# Substitutions in a nanobody against a UspA domain-containing protein

## The starting design and how it sat

The starting design was a nanobody (VHH) that laid its CDR3 loop along a strand of the target, a UspA domain-containing protein.

Target: MHYFAGTASVHTTAAICDYLDERATATDTVTVVAVTPPGDPTARRDAQEALNVAPVRLATVGEINTELREDDGEPAEVLLETAAAADVDELVIASVDGISNESAAVGSTAHAVLEAATLPVVVVPGPEL

Starting design: ELQLVESGGGLVQAGGSLTVSCAASGRSFSTISVGWSRQAPGKERELVAGINSDGSTYYADSVKGRFTISRDNAKNTLYLQMNSLKPEDTAMYYCAASRYNFHNRWSLESFNYWGQGTQVTVSG

Computed backbone of the complex, before any changes:
């Protein structure tokens, strides 16, 4: 299987890894993508920190690939475009912690992914603080 | 659009040394992983060496200790220093690039961009 995951934070990657650790094996591939605005060194560093969780948590998985995607596009659209180019079997995302301005339990990025996806999508619970 | 152009191939005696280079243009070189593959006549292409954007490296068992990959991000250039060359190293050497950083296994299938190749021939 080729699992494809989108992340914005260390906590989100950890939640995704909790799910994948029970499923992905030495014969599988996991690709983890973080999307950042171009030309933002702080966002780039934070995204790289989020990506670094995956190879540590999923060390028994056969192939682990990470991509830091610099793009000004909408995160959901960028994630789906990247996944389509990678010929993946399953997309894994977290629900966003939606306490702020969101009116739904599922964040806007997760909602947009679910509306537009043409492949199986797994939504893992967002991290609790 | 990322473009890759190899140079520095040629004829070398067994036991000799050679450096091949790959010039990249179009996309930011510092954000991609780059590597070298080779294809000998009648054989499948194999990944010889790779270097992630963070500088971590991969070497095929057949070249460990003899070959050194390096990158110069200021010049957008990838290098392969080949020492203690053997006739079995005779091949077309291809520069390749990927958007991924590789952490466990490196796979040729995950490289998205390819150069045209430079011939290395080891005599003797």
């Amino acid at each position: 299987m080729h699992y494809f995951a989108g992340t914005a934070s260390v906590h989100t990657t950890a939640a995704i890894c909790d799910y994948l650790d029970e499923r992905a094996t030495a014969t599988d591939t996991v690709t983890v993508v973080a999307v950042t605005p171009p030309g933002d060194p702080t966002a780039r560093r934070d995204a790289q920190e989020a990506l670094n969780v995956a190879p540590v948590r999923l060390a028994t998985v056969g192939e682990i690939n990470t991509e830091l995607r610099e793009d000004d596009g909408e995160p959901a659209e960028v994630l789906l475009e990247t996944a389509a180019a990678a010929d993946v079997d399953e997309l894994v995302i977290a629900s966003v912690d939606g306490i702020s301005n969101e009116s739904a339990a599922v964040g806007s990025t997760a909602h947009a992914v679910l509306e537009a996806a043409t492949l199986p999508v797994v939504v893992v619970p967002g991290p609790e603080l | 659009e990322l473009q890759l152009v190899e140079s520095g191939g040629g004829l070398v005696q067994a036991g000799g040394s050679l450096t091949v280079s790959c010039a990249a243009s179009g996309r930011s070189f510092s954000t991609i992983s780059v590597g070298w593959s080779r294809q000998a006549p009648g054989k499948e292409r194999e990944l010889v060496a790779g270097i992630n954007s963070d500088g971590s490296t991969y070497y095929a068992d057949s070249v460990k200790g003899r070959f050194t990959i390096s990158r110069d991000n200021a010049k957008n250039t990838l290098y392969l220093q080949m020492n203690s060359l053997k006739p079995e190293d005779t091949a077309m050497y291809y520069c390749a690039a990927s958007r991924y950083n590789f952490h466990n296994r490196w796979s040729l299938e995950s490289f998205n961009y390819w150069g045209q190749g430079t011939q290395v021939t080891v005599s003797g």

All structures and binding effects described here were computed by a structure prediction model, and none was measured. Residues are numbered sequentially along each chain, without an antibody numbering scheme.

Binder N101 and H103 paired with the strand through backbone hydrogen bonds to target T66 and I64. Binder Y100 and F102 lay against target N65, while binder N104 reached the backbone of target A59 and V61. Charges flanked this core. Binder R99 formed a salt bridge with target E67, and binder R105 formed one with target E63, which also accepted hydrogen bonds from binder S107 and S110.

Each variant was compared with its parent, the best design at that point.

## Variant 1: R99H and F102I

With R99H and F102I in CDR3, the nanobody was predicted to bind far worse. In the parent, R99 had paired with target E67 and F102 had rested on target N65. The variant could not be placed reliably, so its contacts were unknown. Losing the charge, the aromatic ring or both may have been responsible.

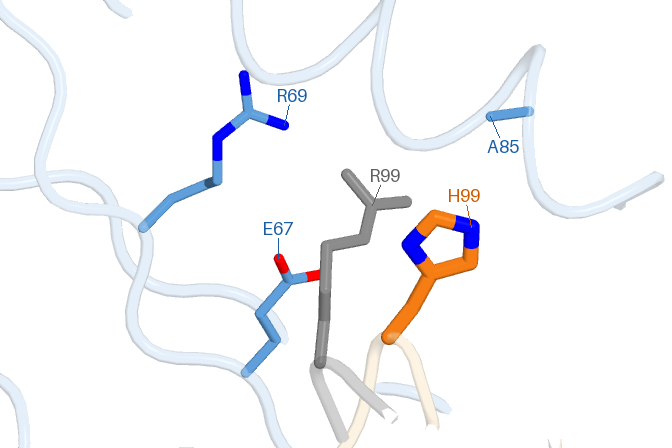
R99H is shown near target E67, R69 and A85, with the old side chain gray, the new one orange and target residues blue. In every panel, a dashed line is a polar contact in that particular model; the text goes by what most predictions agree on, which may be fewer bonds.

## Variant 2: R99Y and N104I

The pair R99Y and N104I made binding far less likely, by the model, and no dependable complex emerged. Tyrosine cannot form the salt bridge to target E67, and an isoleucine side chain cannot hydrogen-bond to the backbone of target A59 and V61. This variant did not separate the two effects.

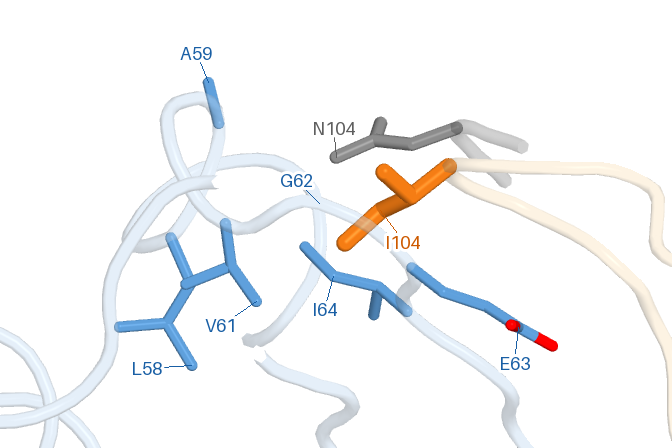
N104I is laid onto the parent's pose beside target L58, A59 and V61 to I64.

## Variant 3: R105D

Predicted binding was much worse after the charge reversal R105D. The arginine had lain against target E63 in a salt bridge. The model found no convincing placement for the variant, plausibly because aspartate would set one carboxylate beside another.

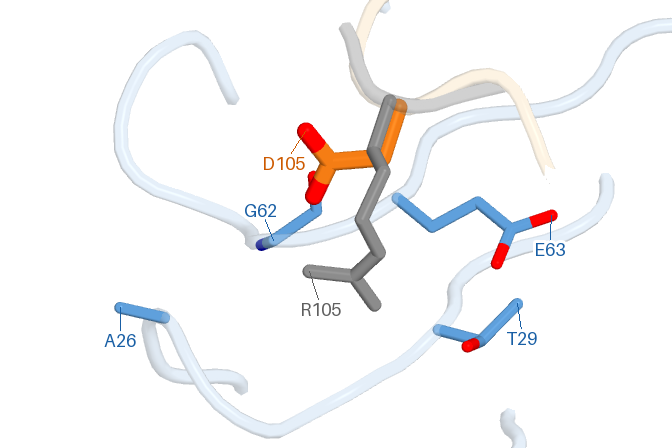
R105D is superimposed on the parent's pose near target T29, G62 and E63.

## Variant 4: T31A

The CDR1 substitution T31A left predicted binding about the same, and the parent was kept. Binder T31 had only grazed target R44, on a helix, and alanine made no consistent contact. The salt bridge from binder R105 to target E63 also disappeared, which suggested that R105D had suffered from more than the loss of that bridge.

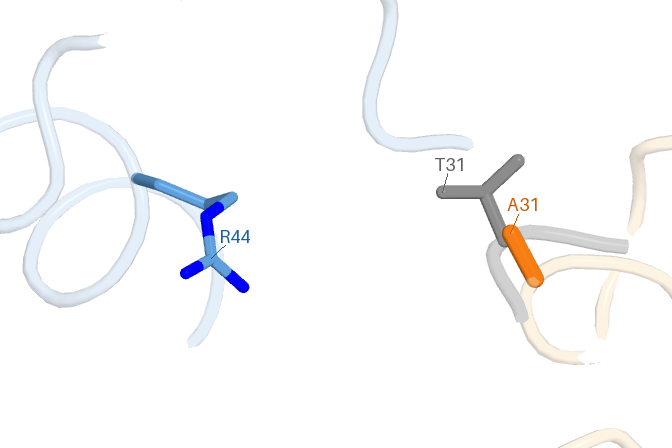
Binder T31A is shown with target R44.

## Variant 5: N104I

On its own, N104I was predicted to bind far worse. Asparagine had rested against target I64 and hydrogen-bonded to the backbone just before the strand, whereas the isoleucine variant had no reliable pose. Exposed backbone groups favor polar partners, which probably made a branched hydrocarbon a poor fit. This substitution was enough to account for variant 2, leaving the effect of R99Y unknown.

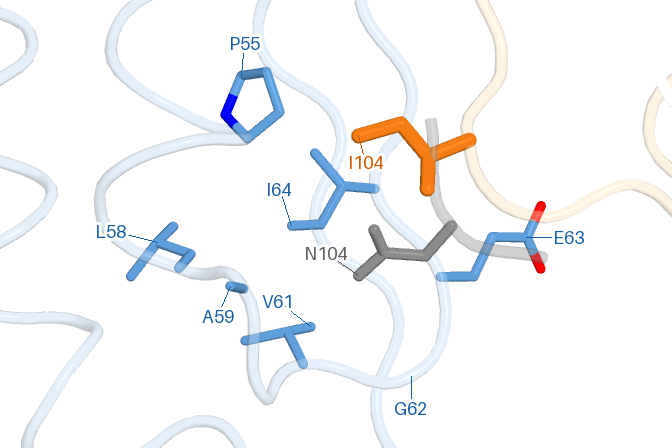
N104I is laid onto the parent's pose among target P55, A59, V61 and I64.

## Variant 6: S107K

By the model, S107K in CDR3 was much less likely to bind. Serine had hydrogen-bonded to target E63. Although lysine offered a complementary charge, the variant could not be positioned with confidence. One possible reason is that the site had room for a short hydroxyl side chain and little more.

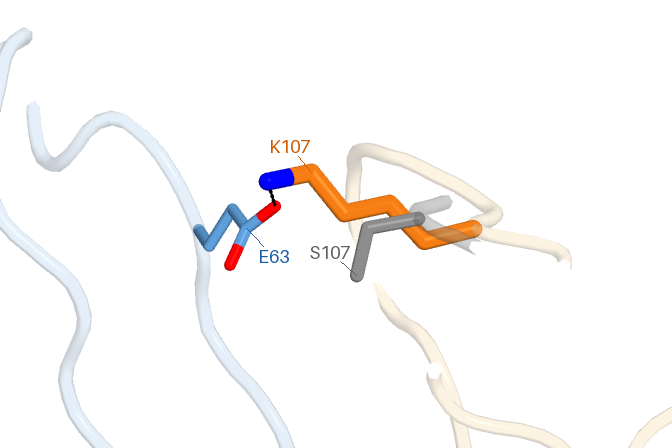
S107K is shown beside target E63.

## Variant 7: N101T

The N101T variant was predicted to bind better and became the parent. Threonine kept the backbone hydrogen bond to target T66, and the contacts changed further along CDR3. Binder N104 released target A59, gained hydrogen bonds to the backbone of target G62 and I64, and settled against target E63. Binder R105 lost its salt bridge.

Threonine is branched at its beta carbon and favors an extended backbone. It may therefore have helped by shaping the loop so that N104 sat better.

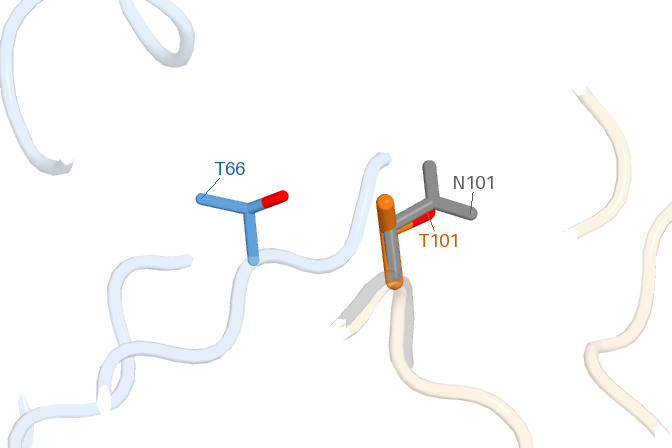
N101T is shown with target T66.

## Variant 8: S110K

Introducing S110K in CDR3 made no appreciable difference to predicted binding, so it was not carried forward. Serine's hydrogen bond to target E63 gave way to glancing contacts with target E63 and N65. Placing a positive charge near an acid had not been enough to produce a salt bridge.

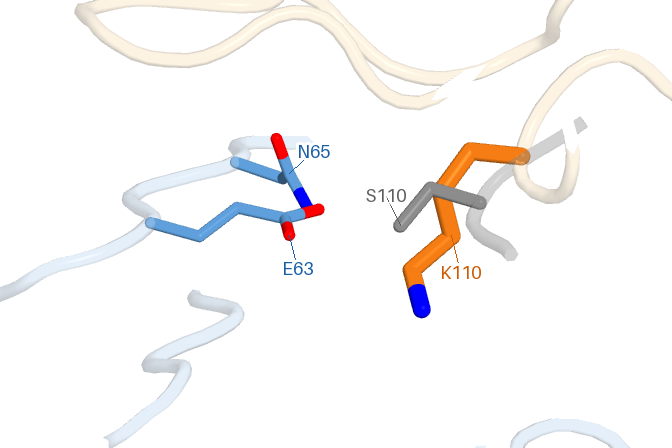
S110K is shown near target E63 and N65.

## Variant 9: T101L and N104P

Together, T101L and N104P were predicted to bind far worse, with no trustworthy pose. In the parent, T101 had paired with target T66, and N104 had bonded to the backbone of target V61, G62 and I64. Proline cannot donate hydrogen bonds and restricts the backbone. Given the N104I result, it was the likelier cause, although leucine may have contributed.

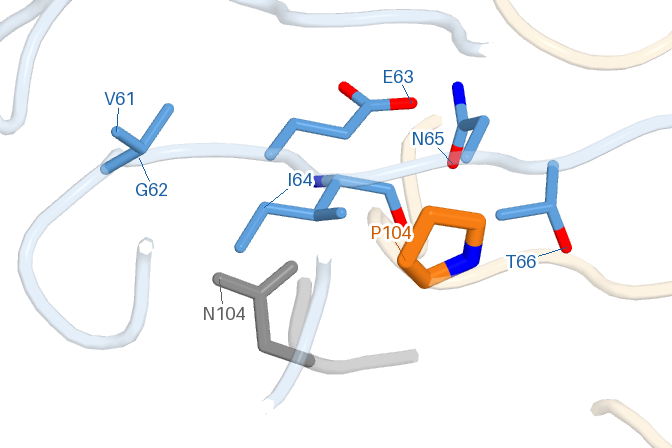
N104P is superimposed on the parent's pose along target V61 to T66.

## Variant 10: T31D

With T31D, the nanobody was about as likely to bind as its parent, by the model. Binder T31 had no stable partner in that parent, while aspartate formed a salt bridge with target R44. Ion pairs at an interface's rim compete with water, which may explain why this one added so little. The substitution was not retained.

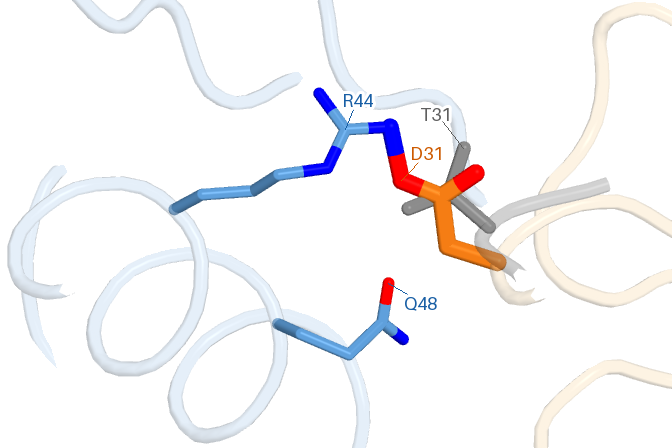
Binder T31D is shown near target R44 and Q48, with the parent laid onto the variant's pose.

## Variant 11: R99H and S110R

Combining R99H with S110R improved predicted binding, and both passed into the new parent. Binder H99 rested against target E67 without the former salt bridge. Binder R110 replaced serine's hydrogen bond to target E63 with packing and a salt bridge, and it also hydrogen-bonded to target T29.

Arginine's broad guanidinium group can engage neighboring partners at once, which may be why it made contacts that lysine had not. Neither substitution was tried alone, so the gain belonged to the pair. Histidine's acceptability here also cast suspicion on F102I in variant 1, although that parent was different.

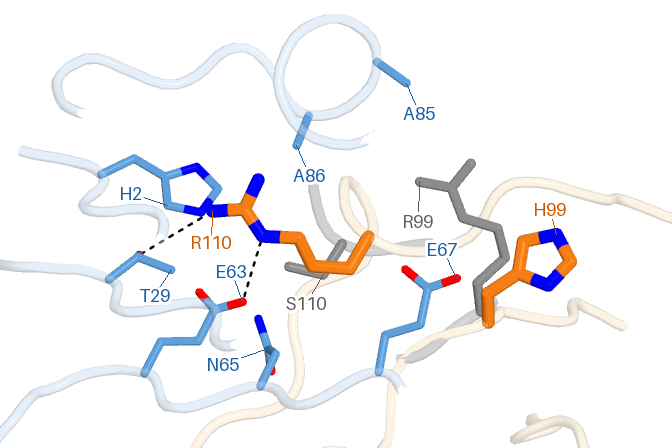
S110R and R99H are shown with target residues including T29, E63, N65 and E67.

## Variant 12: Y100L

The model rated Y100L more likely to bind, and this variant became the parent. Tyrosine had lain across target T31, N65 and E67, whereas leucine kept only the contact with N65. The contacts did not explain the gain. A smaller nonpolar side chain may simply have fitted more easily against the strand.

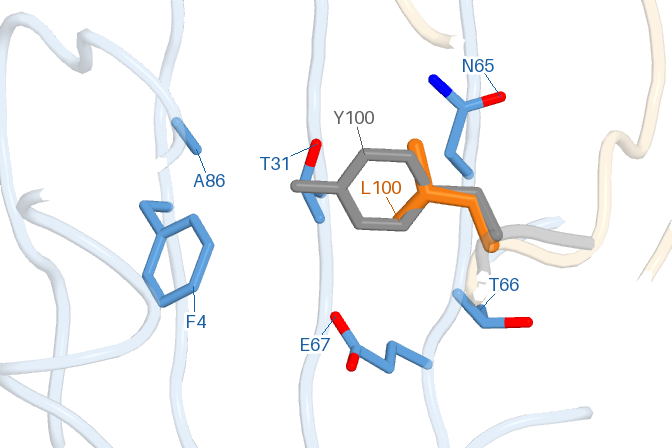
Y100L is shown among target F4, T31, N65 and E67.

## Variant 13: T101Q and F102T

Predicted binding fell sharply with T101Q and F102T, and the variant's placement was uncertain. The parent had paired T101 with the backbone of target T66 and laid F102 on target N65. Glutamine removed the beta branch at binder position 101, and threonine removed the ring at 102. Either could have unsettled the strand pairing.

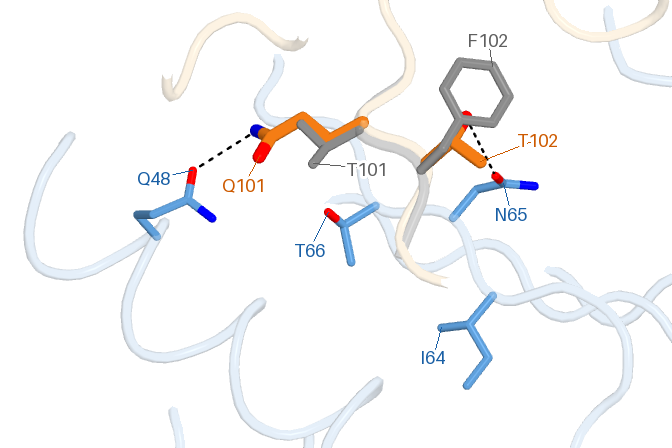
T101Q and F102T are shown with target Q48, I64, N65 and T66.

## Variant 14: N104W

The substitution N104W left the nanobody far less likely to bind, by the model, and yielded no credible pose. Asparagine's compact amide had fitted against the backbone of target V61, G62 and I64. Tryptophan was probably too bulky and, like isoleucine and proline, unable to reproduce that hydrogen bonding.

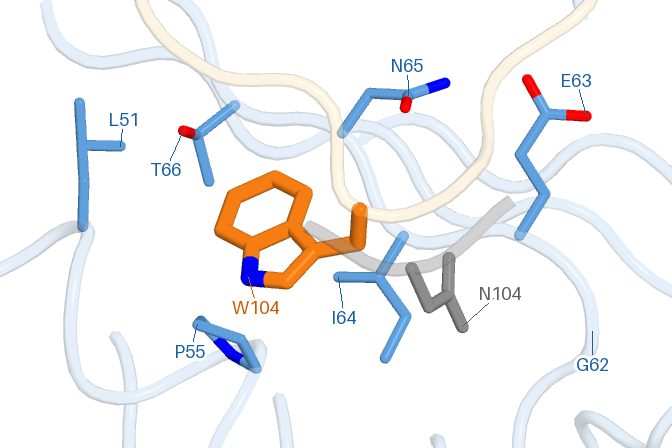
N104W is laid onto the parent's pose near target L51, P55 and G62 to T66.

## Variant 15: T31Q

Predicted binding was essentially unchanged by T31Q, and the parent stayed. Binder T31 had brushed target R44, while the longer glutamine hydrogen-bonded to target E70. As with aspartate, a new polar contact from this CDR1 position brought no evident benefit.

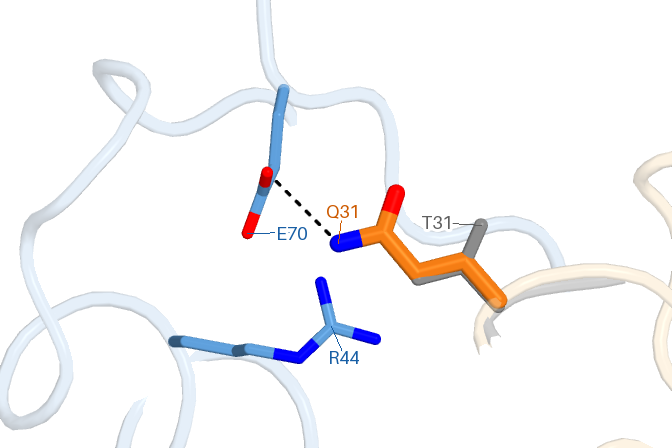
Binder T31Q is shown with target R44 and E70.

## The best design

The best design was variant 12, which carried R99H, Y100L, N101T and S110R, all in CDR3. It was predicted to bind far better than the starting design, and its interface was modelled with confidence.

Final design: ELQLVESGGGLVQAGGSLTVSCAASGRSFSTISVGWSRQAPGKERELVAGINSDGSTYYADSVKGRFTISRDNAKNTLYLQMNSLKPEDTAMYYCAASHLTFHNRWSLERFNYWGQGTQVTVSG

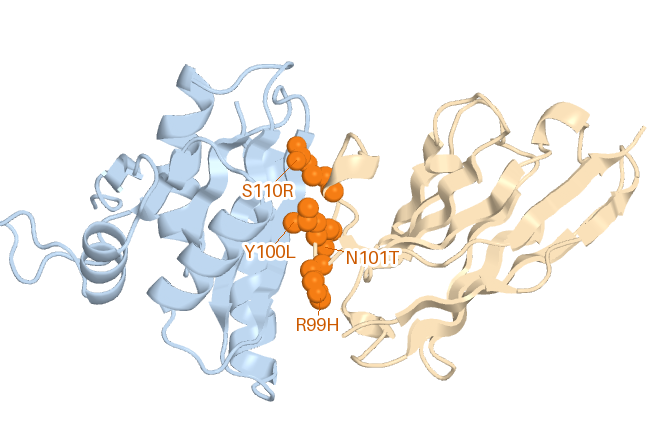
The whole final complex is shown with the target pale blue, the binder pale orange and the side chains that differ from the start as orange spheres.

## What this target wants from a binder

The predictions favored a CDR3 paired, backbone to backbone, with the target strand from E63 to E67. Threonine suited binder position 101 better than asparagine. Binder H103, which was never varied, hydrogen-bonded to target I64 and T66 and lay against target P55. Binder position 104 favored asparagine's small amide facing the target backbone. Over target N65, leucine was preferred to tyrosine at binder position 100, and binder F102 appeared worth keeping, although it was only ever replaced alongside another substitution.

Around target E63, the predictions favored positive and small polar side chains on the binder. R105 and R110 both formed salt bridges in the final design, and S107 supplied a hydrogen bond. The support for R110 came jointly with binder H99, which rested on target E67.

By the model, the changes to avoid were hydrophobic or bulky residues at binder position 104, probably proline there too, an acid at 105 and lysine at 107. Binder position 31 tolerated every substitution tried, but none improved predicted binding, even when it added a contact.